The target is the ubiquitin-like domain of putative small ubiquitin-related modifier 4 from Arabidopsis thaliana: THVTLKVKGQDEEDFRVFWVRRNAKLLKMMELYTKMRGIEWNTFRFLFDGSRIREYHTPDELERKDGDEIDAMLCQQSG

The starting binder is a 126-residue nanobody: AVQLQASGGGFVQPGGSLRLSCAASGFTFSNYAMGWFRQAPGKEREFVSAISSSGGSTYYADSVKGRFTISRDNSKNTVYLQMNSLRAEDTATYYCARIEYIDDDDVVIFARGGVWGQGTQVTVSS

The site centres on the target strand from R16 to R21, together with nearby residues including H2, T4 and F15, and the helical residues K28, L32 and M36. Both chains are numbered sequentially, with no antibody numbering scheme. All structures and outcomes here are computed predictions, and none has been checked by experiment. Each mutant is compared with the parent sequence, meaning the best design so far.

## Mutant 1

Problem: What follows from I109W and F110V in the binder's CDR3 loop?

Solution: Predicted binding is about the same, so the parent sequence stays. I109 and F110 only graze the target strand. W109 packs against target W19 and forms a backbone hydrogen bond with it, while V110 rests on target R16, F18 and M36. These added contacts bring no clear benefit.

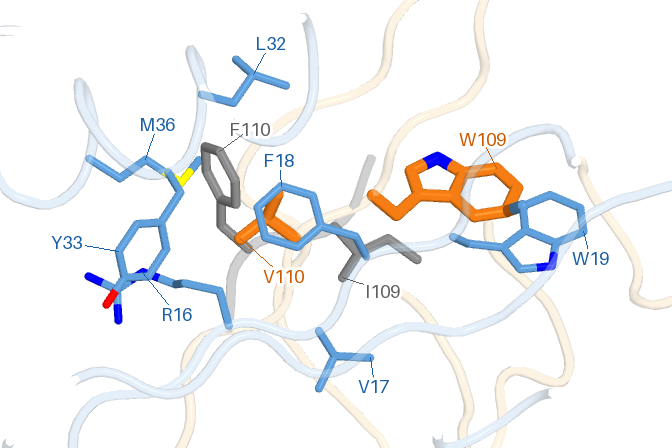
F110V and I109W near target R16 to W19, L32 and M36, with old side chains gray, new ones orange and target residues blue. Throughout, dashed lines are the polar contacts of just the one model drawn; the description keeps to bonds found in a majority of the models.

## Mutant 2

Problem: How does the binder fare with Y101I, I109P, A111R and R112N in CDR3?

Solution: The modelled interaction gets weaker, and the edits are dropped. In the parent sequence, Y101 lies against target L32 and R112 against target R16. The mutant cannot be placed reliably. Proline lacks a backbone NH and may hinder pairing with the target strand, though any of the edits could be responsible.

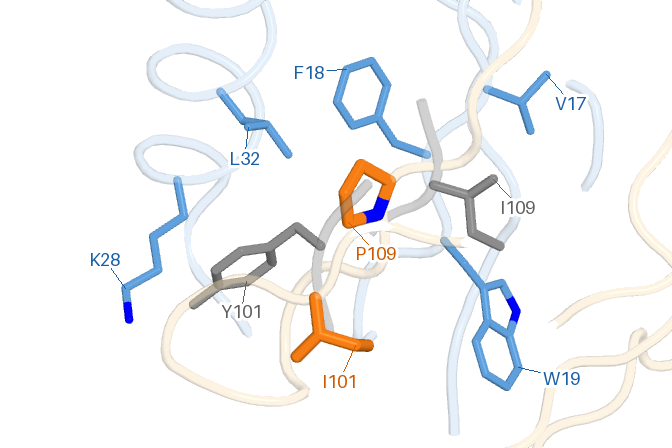
I109P and Y101I with target V17, F18, W19, K28 and L32.

## Mutant 3

Problem: What do the CDR3 edits D103S, F110L, A111R and R112S do?

Solution: They are predicted to weaken binding and are not kept. They remove the charge behind D103's salt bridge to target K28, and move an arginine from 112 to 111, where it may still be repelled by target R16. No dependable pose is available to confirm this.

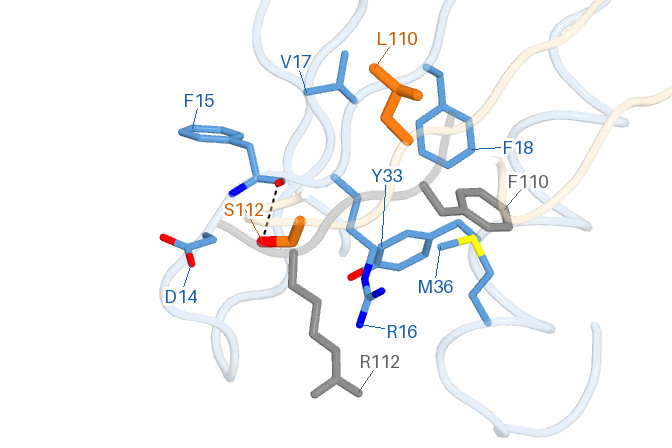
F110L and R112S with target D14 to F18, Y33 and M36.

## Mutant 4

Problem: What happens when D103S is paired with G113N, also in CDR3?

Solution: Predicted binding is essentially unchanged, and the parent sequence stands. S103 loses the salt bridge to target K28. N113, replacing a glycine that scarcely reaches the target, hydrogen bonds to the backbone of target E13 and F15. The loss and gains may offset each other.

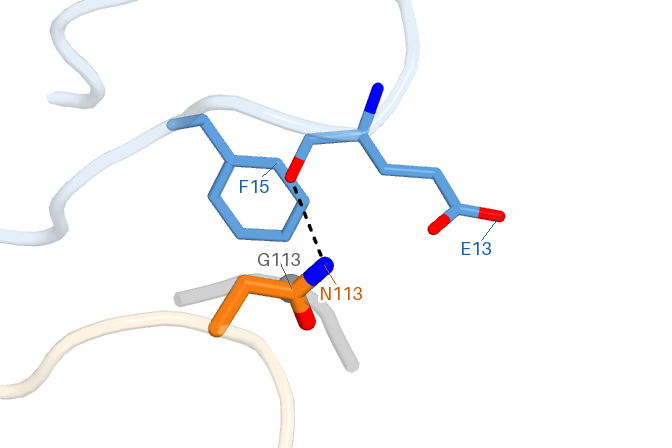
G113N with target E13 and F15.

## Mutant 5

Problem: How do V107L and I109P in CDR3 affect the interaction?

Solution: Predicted binding is weaker, so neither is kept. V107 and I109 only brush target residues V17 to V20, and the mutant has no trustworthy pose. I109P is shared with mutant 2, which casts suspicion on proline without isolating it.

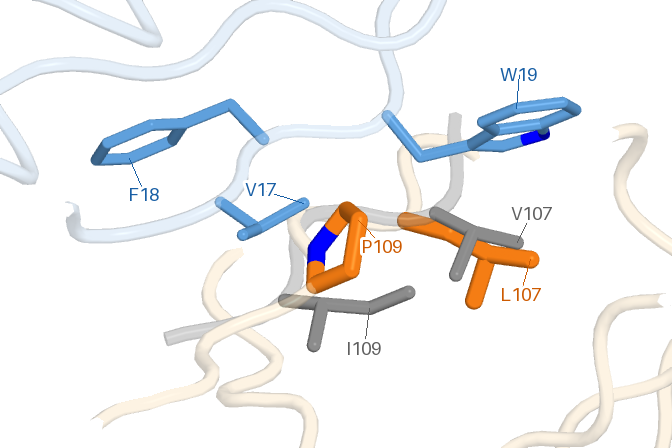
I109P and V107L with target V17, F18 and W19.

## Mutant 6

Problem: What is the effect of I109V and A111N in CDR3?

Solution: Predicted binding is far stronger, and this becomes the parent sequence. The binder shifts, and glancing contacts give way to backbone hydrogen bonds, V109 with target V17 and N111 with target F15. V109 also packs against target W19, and N111 against target F15. CDR3 appears to pair with the target strand as if extending a sheet, which may explain the gain, although neither edit can be credited alone.

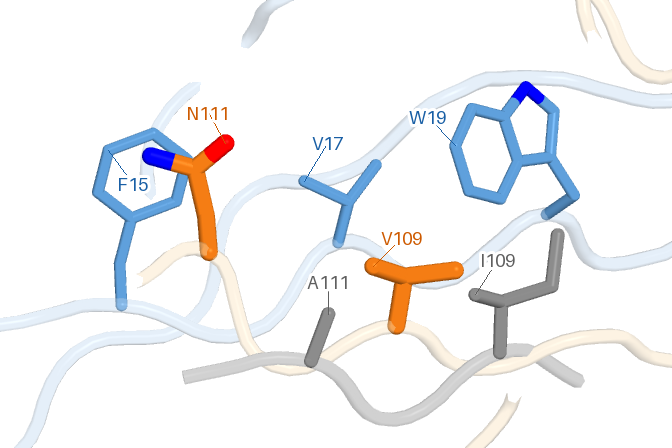
I109V and A111N with target F15, V17 and W19.

## Mutant 7

Problem: How does this parent sequence respond to Y101M and D105W in CDR3?

Solution: The modelled interaction gets weaker, and both edits are discarded. M101 keeps the tyrosine's contacts with target L32 and M36 and adds K35. W105 keeps a backbone hydrogen bond to target H2 but loses the aspartate's salt bridge and packing with target R21. The pose also shifts, costing binder E44 and R45 framework contacts, so several losses may contribute.

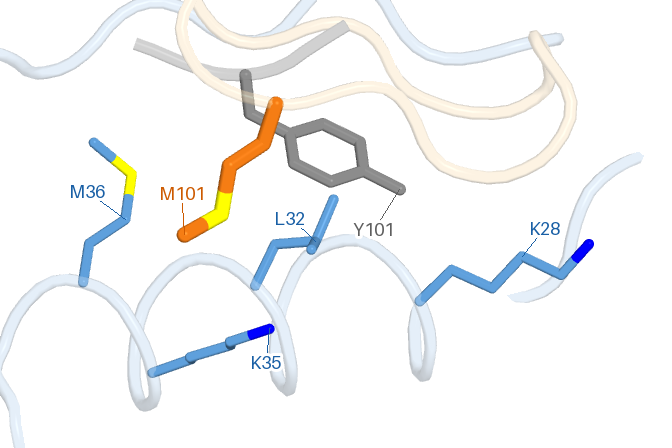
Y101M with target K28, L32, K35 and M36.

## Mutant 8

Problem: What comes of the CDR3 edits E100Q and V108L?

Solution: They are predicted to weaken binding greatly and are dropped. In the parent sequence, E100 forms a salt bridge with target R16, and V108 sits against target R16, F18 and M36. Glutamine lacks the charge and leucine may crowd that patch, but the mutant's placement is too uncertain to tell.

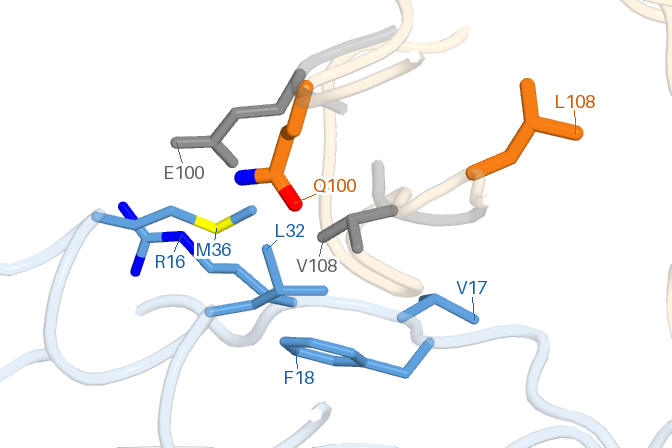
V108L and E100Q, overlaid on the parent sequence's pose, with target R16, V17, F18, L32 and M36.

## Mutant 9

Problem: What if CDR3 takes V107L, F110L, N111W and R112S?

Solution: Predicted binding is far weaker, so the parent sequence stays. L107 gives up backbone pairing with target W19 and lies against target V20 and K28. W111 loses the pairing with target F15, and S112 loses contact with target D14. Binder V108 and L110 now pair with target W19 and V17, but this rearrangement apparently fails to compensate.

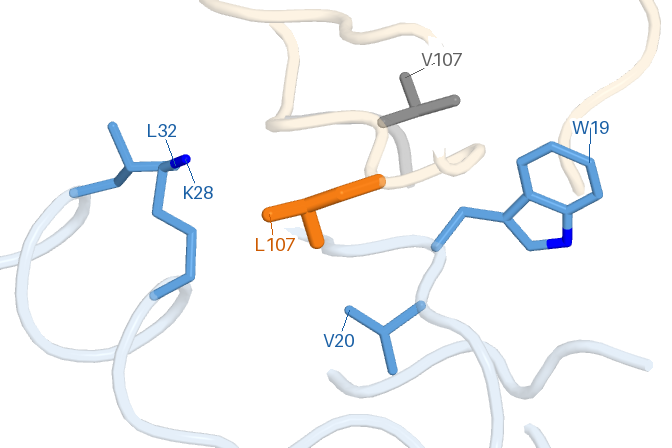
V107L, with the old binder overlaid on the new pose, beside target W19, V20, K28 and L32.

## Mutant 10

Problem: How do D104T, D105I, D106F and V109I in CDR3 fare?

Solution: The modelled interaction gets much weaker, and none is kept. The parent sequence's D105 and D106 form salt bridges with target R21 and K28, which hydrophobic replacements cannot make. V109I also undoes an edit from mutant 6. Either could matter, and no reliable pose emerges.

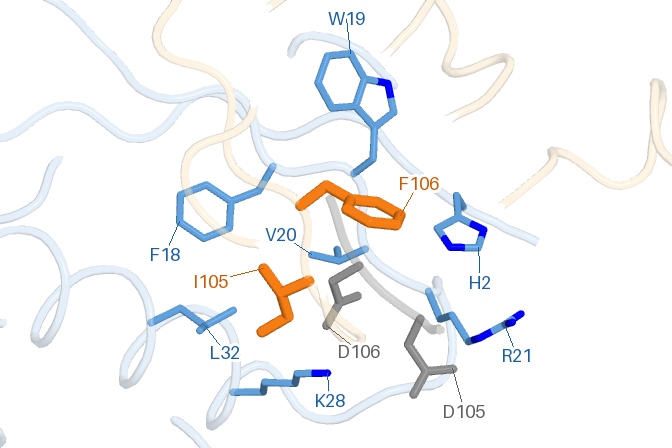
D105I and D106F, overlaid on the parent sequence's pose, with target H2, V20, R21 and K28.

## Mutant 11

Problem: What follows from D106G and R112P in CDR3?

Solution: The pair is predicted to strengthen binding and is carried forward. G106 trades the salt bridge with target K28 for a backbone hydrogen bond to target H2, while binder D105 takes over that bridge. P112 rests on target F15 and V17, whereas arginine lay against target D14.

The loop shifts, so V109 now occupies the target's R16, F18 and M36 patch and F110 pairs with target V17. Flexible glycine and rigid proline may together favor this alignment.

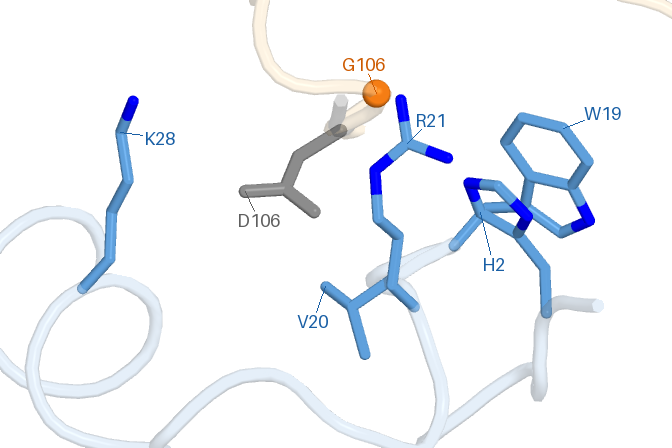
D106G with target H2, W19, V20, R21 and K28.

## Mutant 12

Problem: What do Y59H in CDR2 and D105F in CDR3 do?

Solution: Predicted binding stays about level, and the parent sequence is retained. H59 lies against target W19 as tyrosine does. F105 only skims target R21, and the salt bridges from binder D105 and D103 to target K28 disappear. This suggests that those bridges contribute little in this pose.

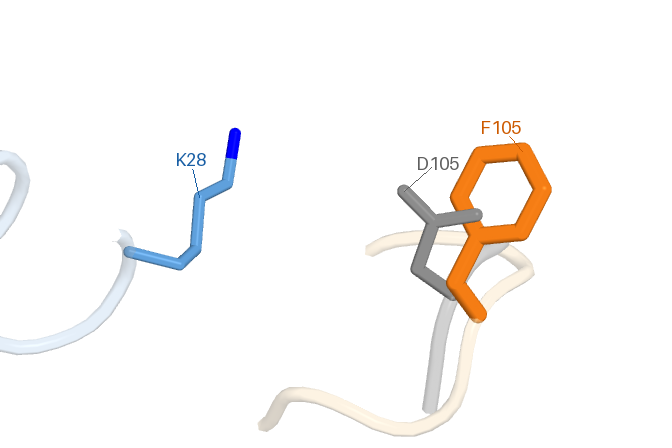
D105F with target K28.

## Mutant 13

Problem: What happens with S57G in CDR2 plus Y101V, G106D and V109A in CDR3?

Solution: Predicted binding is far weaker, and the edits are dropped. S57 has no consistent target contact, but Y101 covers target L32, G106 bonds to target H2, and V109 packs against target R16, F18 and M36. Smaller side chains at 101 and 109 may sacrifice packing, and aspartate may restrict the loop, though the mutant has no dependable pose to show it.

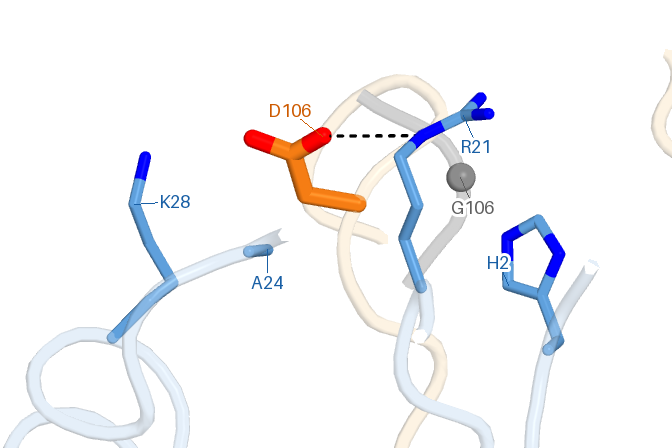
G106D with target H2, R21, A24 and K28.

## Mutant 14

Problem: How does the binder respond to D103T, D105N, V109P and F110L in CDR3?

Solution: The modelled interaction gets much weaker, so the parent sequence stands. T103 and N105 touch target K28 without the former salt bridges, although binder D104 supplies one. P109 keeps target F18 and M36 but exchanges R16 for L32, and L110 still pairs with target V17. Binder E100 and E44 lose salt bridges to target R16 and K6. With so much retained, the contacts do not fully explain the size of the drop.

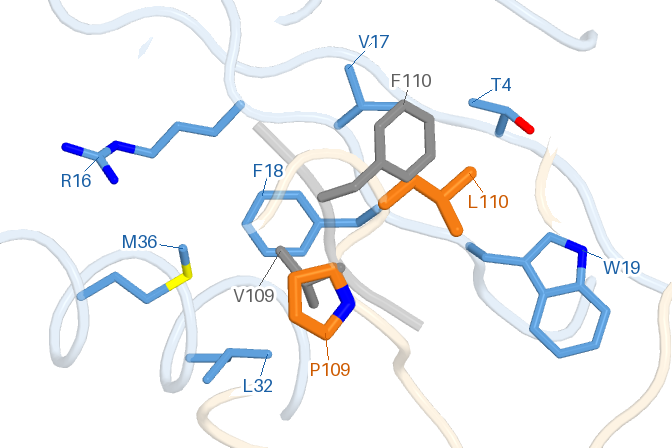
V109P and F110L with target T4, R16 to W19, L32 and M36.

## Mutant 15

Problem: What if Y59H and D105F are joined by E100L and F110W in CDR3?

Solution: Predicted binding is stronger, and all four edits enter the parent sequence. W110 keeps the backbone pairing and packing with target V17, and its larger ring also reaches target T4 and W19. L100 loses the salt bridge to target R16 but still lies against it. H59 stays on target W19, and F105 keeps a backbone hydrogen bond to target R21.

Since Y59H and D105F make little difference in mutant 12, the gain probably involves F110W, E100L or both.

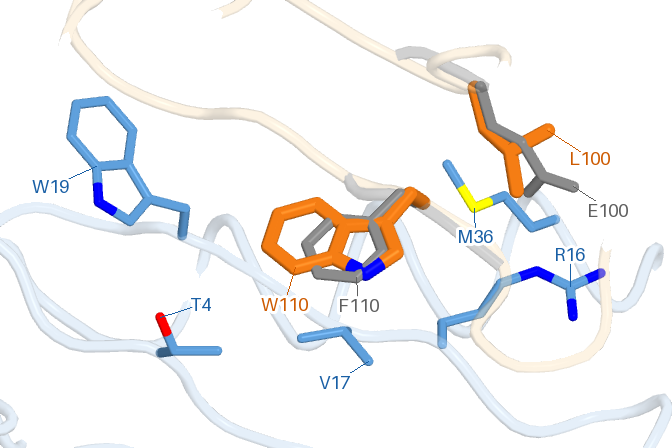
F110W and E100L with target T4, R16, V17, W19 and M36.

## Mutant 16

Problem: What is the effect of G106V and P112L in CDR3?

Solution: They are predicted to weaken binding sharply and are discarded. In the parent sequence, G106 bonds through its backbone to target H2, and P112 nestles against target F15, R16 and V17. The mutant cannot be positioned with confidence. Both edits alter backbone preferences, so the loop's shape may be disturbed.

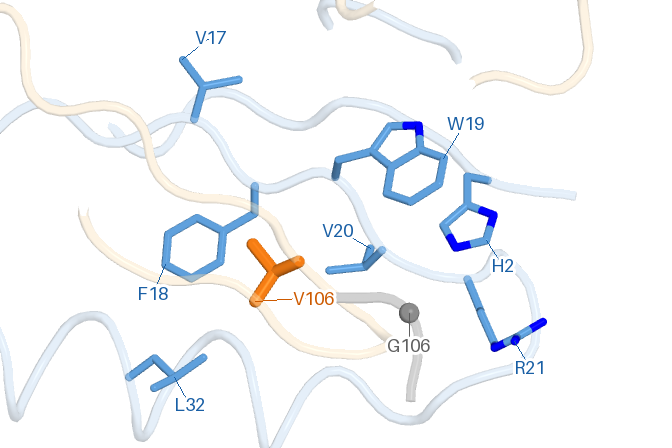
G106V, overlaid on the parent sequence's pose, with target H2, V17 to R21 and L32.

## Mutant 17

Problem: How do V109S and W110F in CDR3 fare?

Solution: Predicted binding is far weaker, and the parent sequence stays. Polar serine probably suits valine's place on target R16, F18 and M36 poorly, and phenylalanine may not span target T4, V17 and W19 as tryptophan does. Without a reliable pose, both explanations remain inferences.

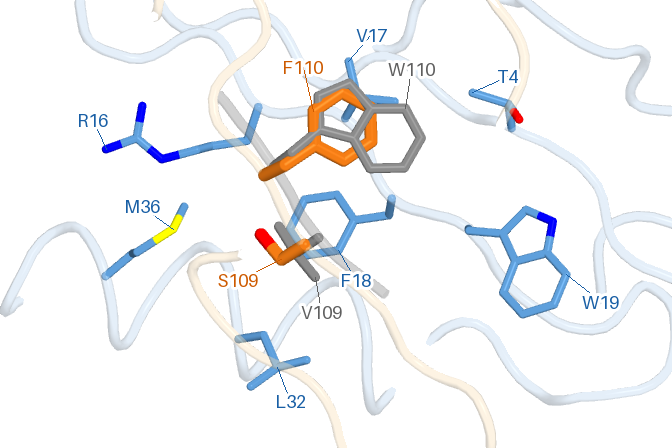
V109S and W110F with target T4, R16 to W19, L32 and M36.

## What the target favors

The best design overall is mutant 15: AVQLQASGGGFVQPGGSLRLSCAASGFTFSNYAMGWFRQAPGKEREFVSAISSSGGSTHYADSVKGRFTISRDNSKNTVYLQMNSLRAEDTATYYCARILYIDDFGVVVWNPGGVWGQGTQVTVSS

It carries Y59H, E100L, D105F, D106G, I109V, F110W, A111N and R112P. Its predicted binding is far stronger than the starting binder's, and its interface is modelled with moderate confidence.

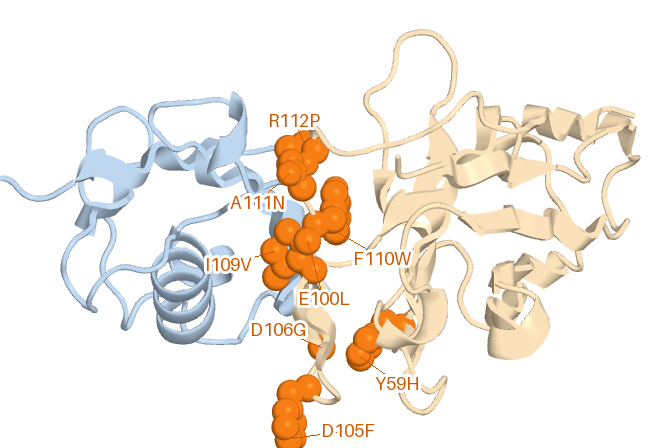
The whole final complex, with the target pale blue, the binder pale orange and side chains that differ from the start as orange spheres.

The predictions favor a CDR3 that runs along the target strand, with binder V108 and W110 pairing backbone to backbone with target W19 and V17. Because edits always come in groups, preferences at single positions are inferred. They point to a compact hydrophobic valine at 109 for target R16, F18 and M36, a large aromatic at 110 for target T4, V17 and W19, and glycine at 106 and proline at 112 to shape the loop. Binder Y101 covers the target helix at K28, L32 and M36, while the rings of binder F47 and H59 meet target W19.

Acidic side chains at 100, 105 and 106 appear dispensable in this arrangement. The predictions disfavor combinations that put proline, alanine or serine at 109, put leucine at 107, 108 or 110, replace Y101, or give up G106 and P112.